# Antibody swaps against a Bradyrhizobium DUF4189 protein

The target is a DUF4189 domain-containing protein from Bradyrhizobium sp.

Target sequence (residues unprefixed below): MKRIFAIAVLALFGSNGAFAKEITVKSWCPMTKASGIGKGATLEVARELAIKKCLANGGLSSCCPKFTRQI

Starting Fv (H: heavy, L: light, each numbered sequentially): VH: QVQLVQSGAEVKKPGASVKVSCKASGYTFTDDDMNWVRQAPGQGLEWIGVIVPLLGTTWLDQKFKDRVTITVDKSTSTAYMELSSLRSEDTAVYYCARQDLEHDVFDYWGQGTLVTVSS VL: EIVLTQSPATLSLSPGERATLSCRASESLLFEGIIFLNWFQQKPGQPPKLLIHAASTLASGVPSRFSGSGSGTDFTLTISSLEPEDFAVYFCQQSLIVPFTFGGGTKVEIK

Predicted structure:
Amino acid sequence: MKRIFAIAVLALFGSNGAFAKEITVKSWCPMTKASGIGKGATLEVARELAIKKCLANGGLSSCCPKFTRQI
Amino acid sequence: QVQLVQSGAEVKKPGASVKVSCKASGYTFTDDDMNWVRQAPGQGLEWIGVIVPLLGTTWLDQKFKDRVTITVDKSTSTAYMELSSLRSEDTAVYYCARQDLEHDVFDYWGQGTLVTVSS
Amino acid sequence: EIVLTQSPATLSLSPGERATLSCRASESLLFEGIIFLNWFQQKPGQPPKLLIHAASTLASGVPSRFSGSGSGTDFTLTISSLEPEDFAVYFCQQSLIVPFTFGGGTKVEIK
Repeated sequence: MKRIFAIAVLALFGSNGAFAKEITVKSWCPMTKASGIGKGATLEVARELAIKKCLANGGLSSCCPKFTRQI
Repeated sequence: QVQLVQSGAEVKKPGASVKVSCKASGYTFTDDDMNWVRQAPGQGLEWIGVIVPLLGTTWLDQKFKDRVTITVDKSTSTAYMELSSLRSEDTAVYYCARQDLEHDVFDYWGQGTLVTVSS
Repeated sequence: EIVLTQSPATLSLSPGERATLSCRASESLLFEGIIFLNWFQQKPGQPPKLLIHAASTLASGVPSRFSGSGSGTDFTLTISSLEPEDFAVYFCQQSLIVPFTFGGGTKVEIK
């Protein structure tokens, strides 16, 4: 079973007006020219969503995780 | 230990179809992409296509796209390549090759499957 | 699609000699600081074996007599001192963009 990130931990920190700016990550696949955008409260959540979008848009496992950048 | 074991040799007539299997072991099947490459006798290497096993999405070389279907069975960690409307020019050894996530390289190859198309 | 041109087609040498194999790409293989050029060795009846990735990085277990170099479009595989097991066919391959493509190969044969 893959690791499950605890979104509940993020909710515990989000009540104090320090809602982190929504973090946005782009994942890119040069091999197929696919990309994806992920947004979340943490870099890790945003990154995972971006990769999943990249894959769904026709990216490869050999590129989408490798080429990510916070934007 | 990563291992890719392919199905046995096939002899086919023109116009038939062939389906080659590639059973993977020693790694998480859905983590890495699977490529198909062929080599006609005495010739170079020709890429056919790639599948993302997690999603079943594929990219096929245009010269094959109307005749090739690449699929996976995640429950058996097996990739398949089916080539239809066979011609004598399709006589080749067909390889599966893992493209690993870390280095983007074809690091492990199956042993190859000879497909002979003869009238 | 990206065309890879290997030269020479055949290289006839003796054990102990230095082999220099060329691969030229029709487009740059550099993306985000990574060079998507790989080298494979193939012996009769065997699948290709990865030797070098990213133009110059030796794959695990590959002897140090193998080295790769190059930038952009021009790449070289060097075998510093040929051993009997090095007489084989060598292919370059680009993994930058689909369709992935291979060079035509260089056969290194015993003189």

Nothing here is measured: all structures and binding effects are computational predictions.

## The heavy-chain loops

The first mutant is H:D104→P. This CDR-H3 aspartate rests against M31, S62 and K66, forming a salt bridge with the lysine. Relative to the start, the swap improves predicted binding, so it becomes the running best. Proline keeps those neighbours without the salt bridge, and L:F100 picks up L60. A nonpolar side chain probably suits the space beside M31 better than a carboxylate does.

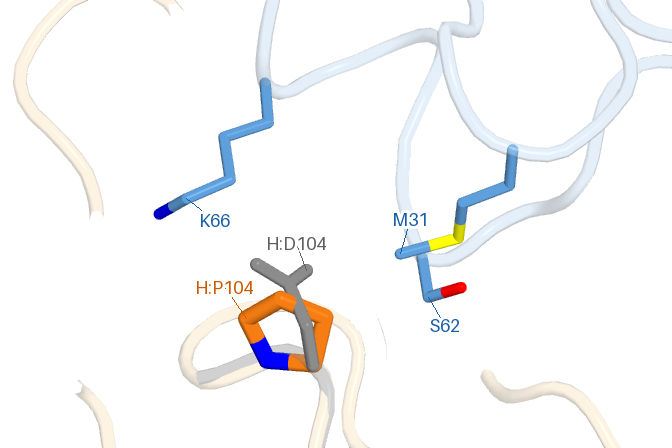
H:D104→P beside M31, S62 and K66, with the old side chain gray, the new one orange and target residues blue. Dashes in these pictures mark polar contacts in a single prediction; the discussion ignores those that don't recur across predictions.

Next is H:V52→I, at a CDR-H2 valine lying against L60. Computed binding is far weaker, and valine stays. Isoleucine still meets L60, and L:I97 gains contact with M31, so the contacts don't explain the drop. There may be no room for the extra carbon.

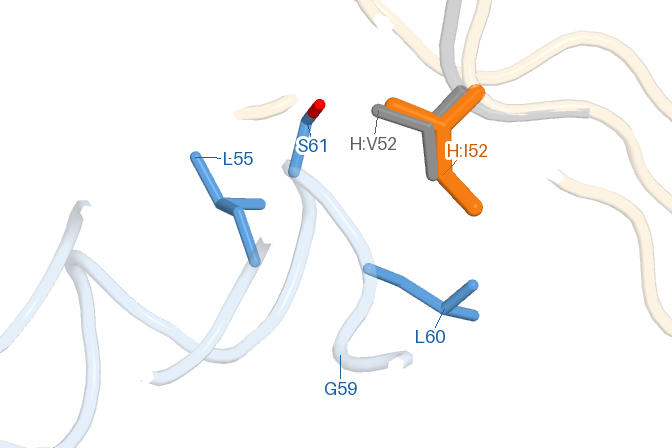
H:V52→I with target residues L55, G59, L60 and S61.

H:D32→E lengthens a CDR-H1 aspartate that only grazes S61. If it were made, binding would probably be about the same, and it is not kept. Glutamate finds no lasting partner, while H:L101 gains S61 and L:F100 loses L60. The position looks peripheral.

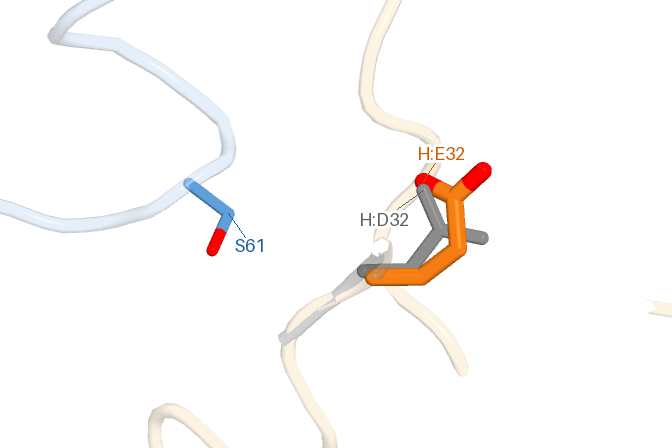
H:D32→E near S61.

## Light-chain rings near P30 and M31

L:F31→H alters a CDR-L1 ring set against W28, P30 and F67. Introducing it increases predicted affinity, and it joins the running best. Histidine retains the packing with P30 and F67 and hydrogen-bonds to W28, although L:F100 loses L60. The likely advantage is a ring that still packs flat while offering a polar partner to tryptophan.

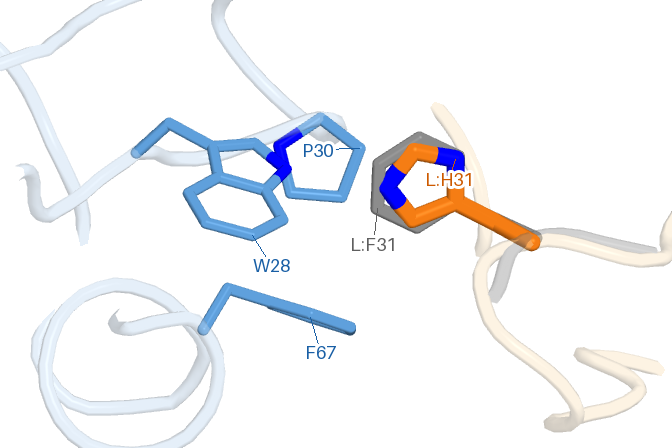
L:F31→H among W28, P30 and F67.

L:F100→L replaces a CDR-L3 ring touching M31. The modelled effect is a large reduction in binding, so phenylalanine remains. Leucine makes no consistent target contact, and L:F36 also loses M31. Methionine packs well against aromatic faces, and leucine seems too short to complete this pocket.

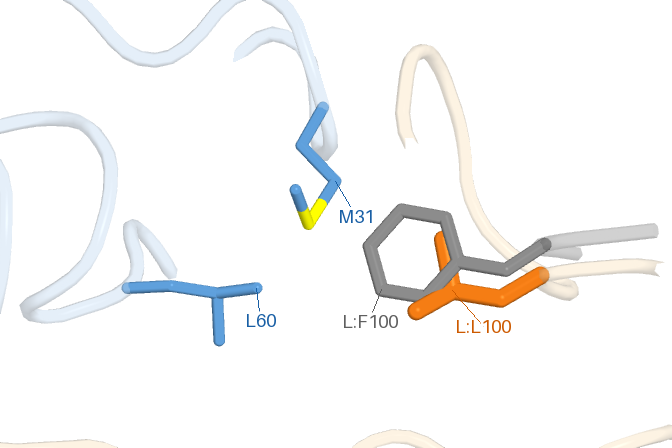
L:F100→L with M31 and L60.

## The heavy chain around S62

H:P104→M revisits the proline that contacts M31, S62 and K66. Computed binding is essentially unaltered, and the running best keeps proline. Methionine holds the same partners and reaches F67, but L:I34 loses K66. The gain and loss may cancel.

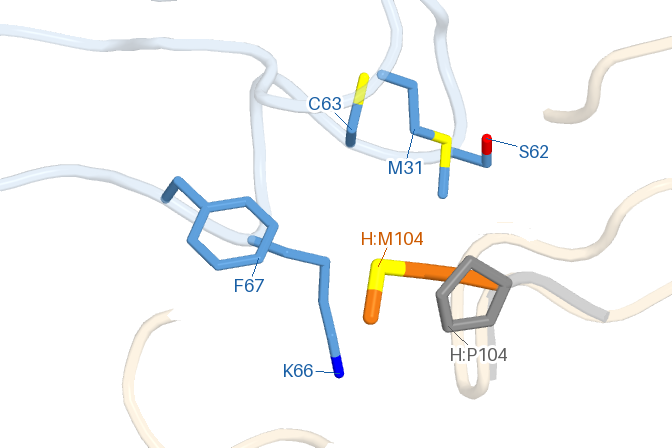
H:P104→M near M31, S62, C63, K66 and F67, with the old binder overlaid on the new pose.

H:D33→E changes a CDR-H1 aspartate that lies against L60 and S61 and hydrogen-bonds to both backbone and side chain of S61 and S62. Binding would probably be badly compromised, and the swap is dropped. Glutamate preserves most of the network but loses the bond to the S61 side chain, and H:P104 comes off S62. The serine pair apparently needs a carboxylate at aspartate's shorter reach.

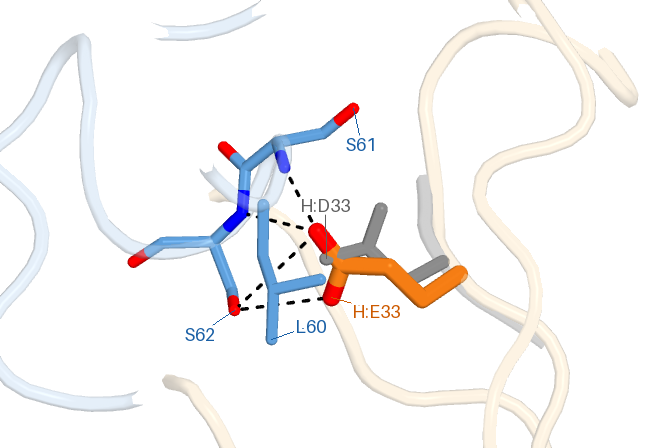
H:D33→E facing L60, S61 and S62.

H:Q99→L swaps a CDR-H3 glutamine that sits against S62. Predicted affinity decreases, so glutamine stays. Leucine still touches S62, but H:P104 no longer does. The target's K2 now forms salt bridges with H:D32 and H:D100 while approaching the like-charged H:R98, with no net benefit. A purely nonpolar group may be a poor neighbour for the serine hydroxyl.

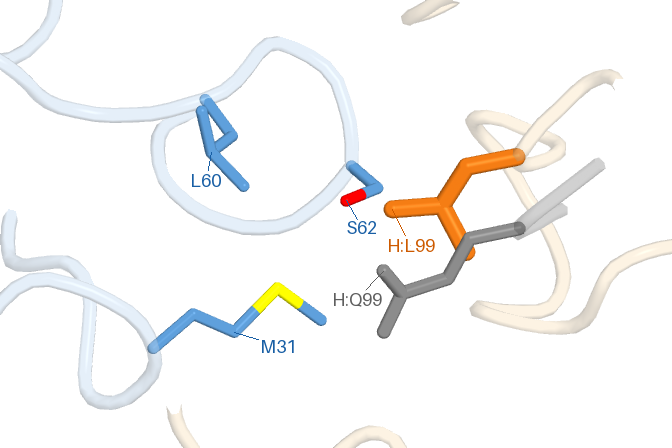
H:Q99→L with M31, L60 and S62.

## The light chain around M31

L:I97→V trims a CDR-L3 isoleucine contacting M31 and K33. It does essentially nothing to predicted binding and is not carried forward. Valine only brushes P30 and M31, which suggests that the isoleucine's packing contributes little.

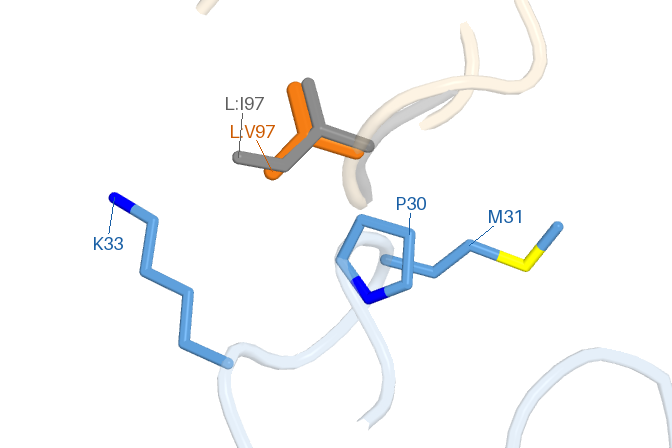
L:I97→V near P30, M31 and K33.

Next door, L:V98→I enlarges a residue whose backbone hydrogen-bonds to the backbone of M31. Computed binding is tighter, making this the running best. The same bond persists and no new contact appears, so the cause is unclear. Isoleucine may fill the space near T32 a little better.

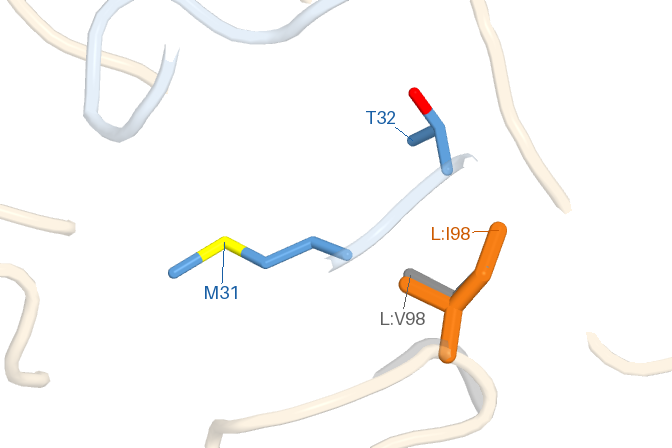
L:V98→I beside M31 and T32.

L:F36→I replaces a CDR-L1 ring that touches both M31 and F67. With this swap, binding would probably suffer greatly, and it is discarded. Isoleucine holds on to neither partner. The L:H31 bond to W28 also goes, as do the contacts of L:E32 with F67 and H:P104 with S62. The ring seems to brace much of the surrounding interface.

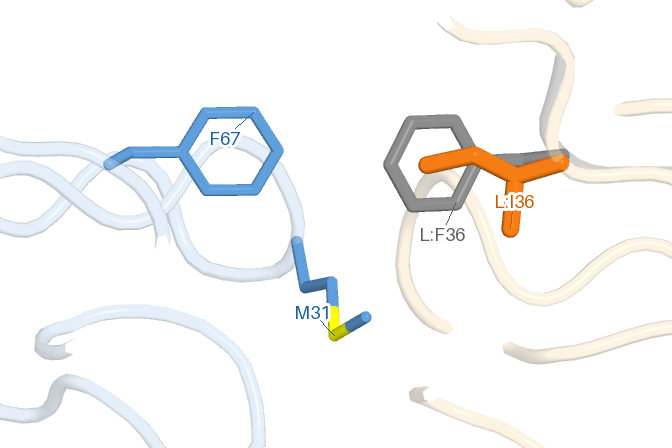
L:F36→I with M31 and F67.

## CDR-H1 and CDR-L1

H:D33→Y returns to the aspartate bonded to S61 and S62. Predicted affinity falls sharply, so aspartate stays. This mutant has no reliable pose, and its contacts cannot be interpreted. A bulky, uncharged ring plausibly cannot reproduce a network that even glutamate disturbs.

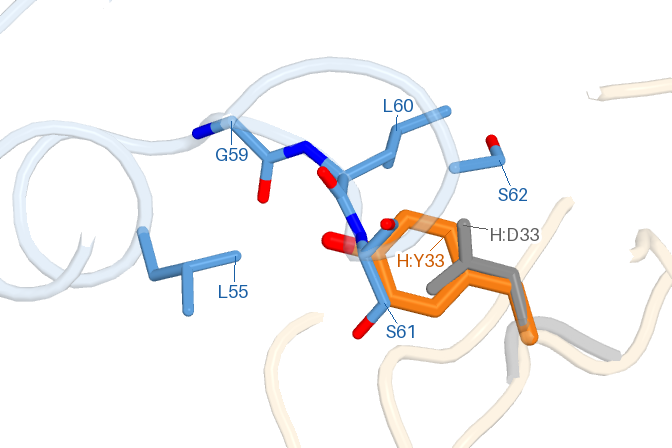
H:D33→Y overlaid on the earlier design's pose, with target residues L55, G59, L60, S61 and S62.

L:I34→P changes an isoleucine lying across K66 and F67. Modelled binding is much reduced, and the running best stands. Proline keeps only F67, which L:H31 and L:E32 both lose, and the backbone bond from L:L96 to M31 disappears. Proline's constrained backbone may distort CDR-L1, with effects spreading to CDR-L3.

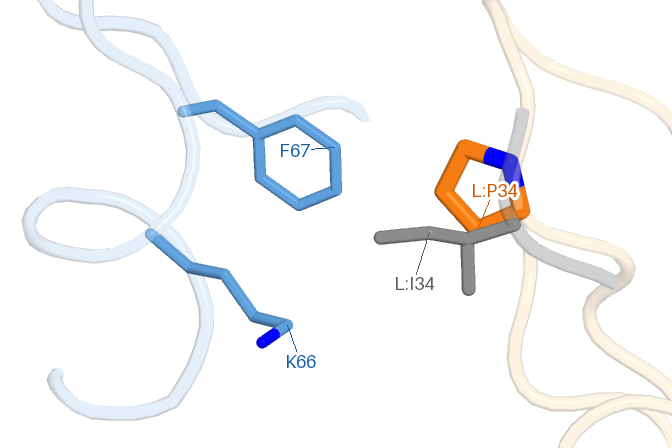
L:I34→P beside K66 and F67.

## CDR-H3 and CDR-L3 together

In H:P104→M + L:S95→N, the old proline contacts M31, S62 and K66, while the serine just skims M31. Computed binding is tighter, and both swaps enter the running best. Methionine adds C63 and F67 to proline's partners, whereas asparagine still hardly meets M31. L:I97 gains K33, H:V50 loses L60 and L:I34 loses K66. Broader packing may help, but methionine alone was neutral before L:V98→I arrived and asparagine is untested alone, so the credit belongs to the pair.

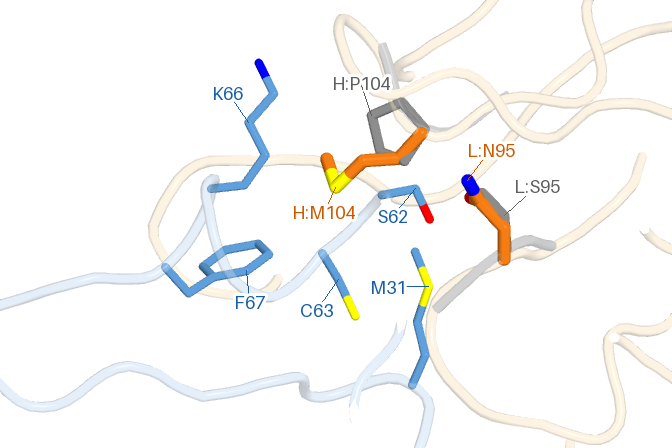
H:P104→M + L:S95→N with M31, S62, C63, K66 and F67.

H:Q99→N + L:I98→T alters the glutamine against S62 and the isoleucine that touches T32 and shares a backbone bond with M31. Binding would probably be severely compromised, and neither swap is kept. Asparagine hydrogen-bonds to S62, threonine adds a bond to the M31 backbone, and H:V50 regains L60, but the original side-chain packing is lost at both sites. The new bonds may not repay that loss or the cost of shedding water. Neither swap can be blamed individually.

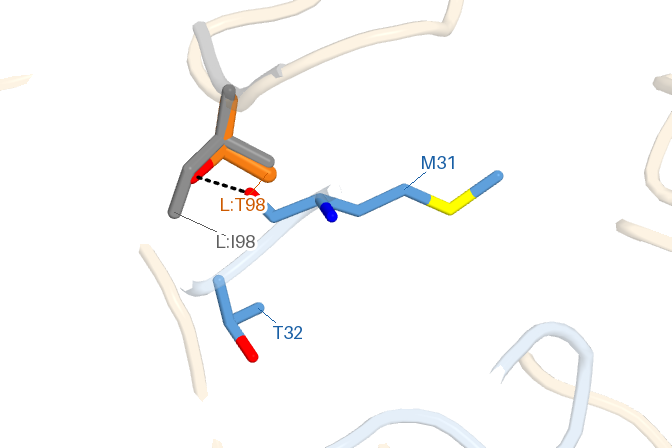
The L:I98→T swap beside M31 and T32.

H:L101→F + L:I97→V changes a leucine resting on P65 and an isoleucine against K33. Together they leave predicted affinity about unchanged, and the running best is retained. Phenylalanine leaves P65 and only grazes S61 and S62, while valine lightly touches P30, M31 and K33. Given valine's earlier neutral result, both positions look fairly tolerant.

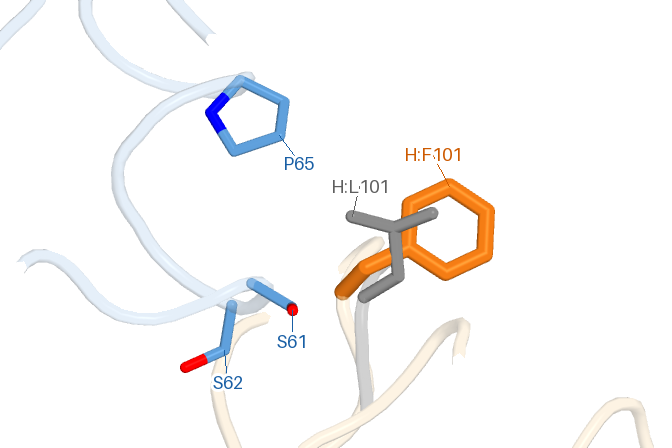
H:L101→F with S61, S62 and P65.

## The resulting interface

The overall best carries H:D104→M + L:F31→H + L:S95→N + L:V98→I. It is predicted to bind far better than the start, with a confidently modelled interface.

Final sequence: VH: QVQLVQSGAEVKKPGASVKVSCKASGYTFTDDDMNWVRQAPGQGLEWIGVIVPLLGTTWLDQKFKDRVTITVDKSTSTAYMELSSLRSEDTAVYYCARQDLEHMVFDYWGQGTLVTVSS VL: EIVLTQSPATLSLSPGERATLSCRASESLLHEGIIFLNWFQQKPGQPPKLLIHAASTLASGVPSRFSGSGSGTDFTLTISSLEPEDFAVYFCQQNLIIPFTFGGGTKVEIK

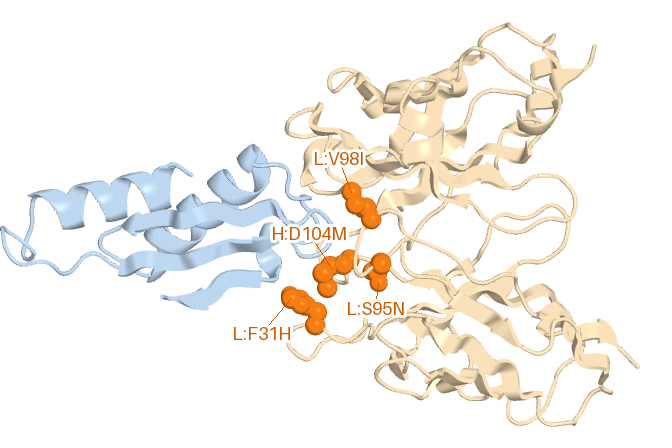
The final complex, with the target pale blue, the binder pale orange and the side chains that differ from the start as orange spheres.

The predictions favor a nonpolar enclosure for M31, with aromatic rings at L:F36 and L:F100 and proline or methionine at H:104 in place of the salt-bridging aspartate. The best design pairs that methionine with L:N95. Along the M31 backbone, CDR-L3 supplies hydrogen bonds, and isoleucine is preferred to valine at L:98, beside T32. Near W28, P30 and F67, a ring that can also hydrogen-bond, L:H31, is favored.

On the heavy-chain side, S61 and S62 call for the short carboxylate of H:D33, with glutamine the best option tried at H:99. L60 is better matched by valine than isoleucine at H:52. There appears to be more freedom at H:32, L:97 and probably H:101.

The predictions argue against enlarging H:D33 or H:V52, replacing the rings around M31 with aliphatic side chains, or putting proline at L:34. An added hydrogen bond or salt bridge is no guarantee of improvement here, especially when packing is lost along the way.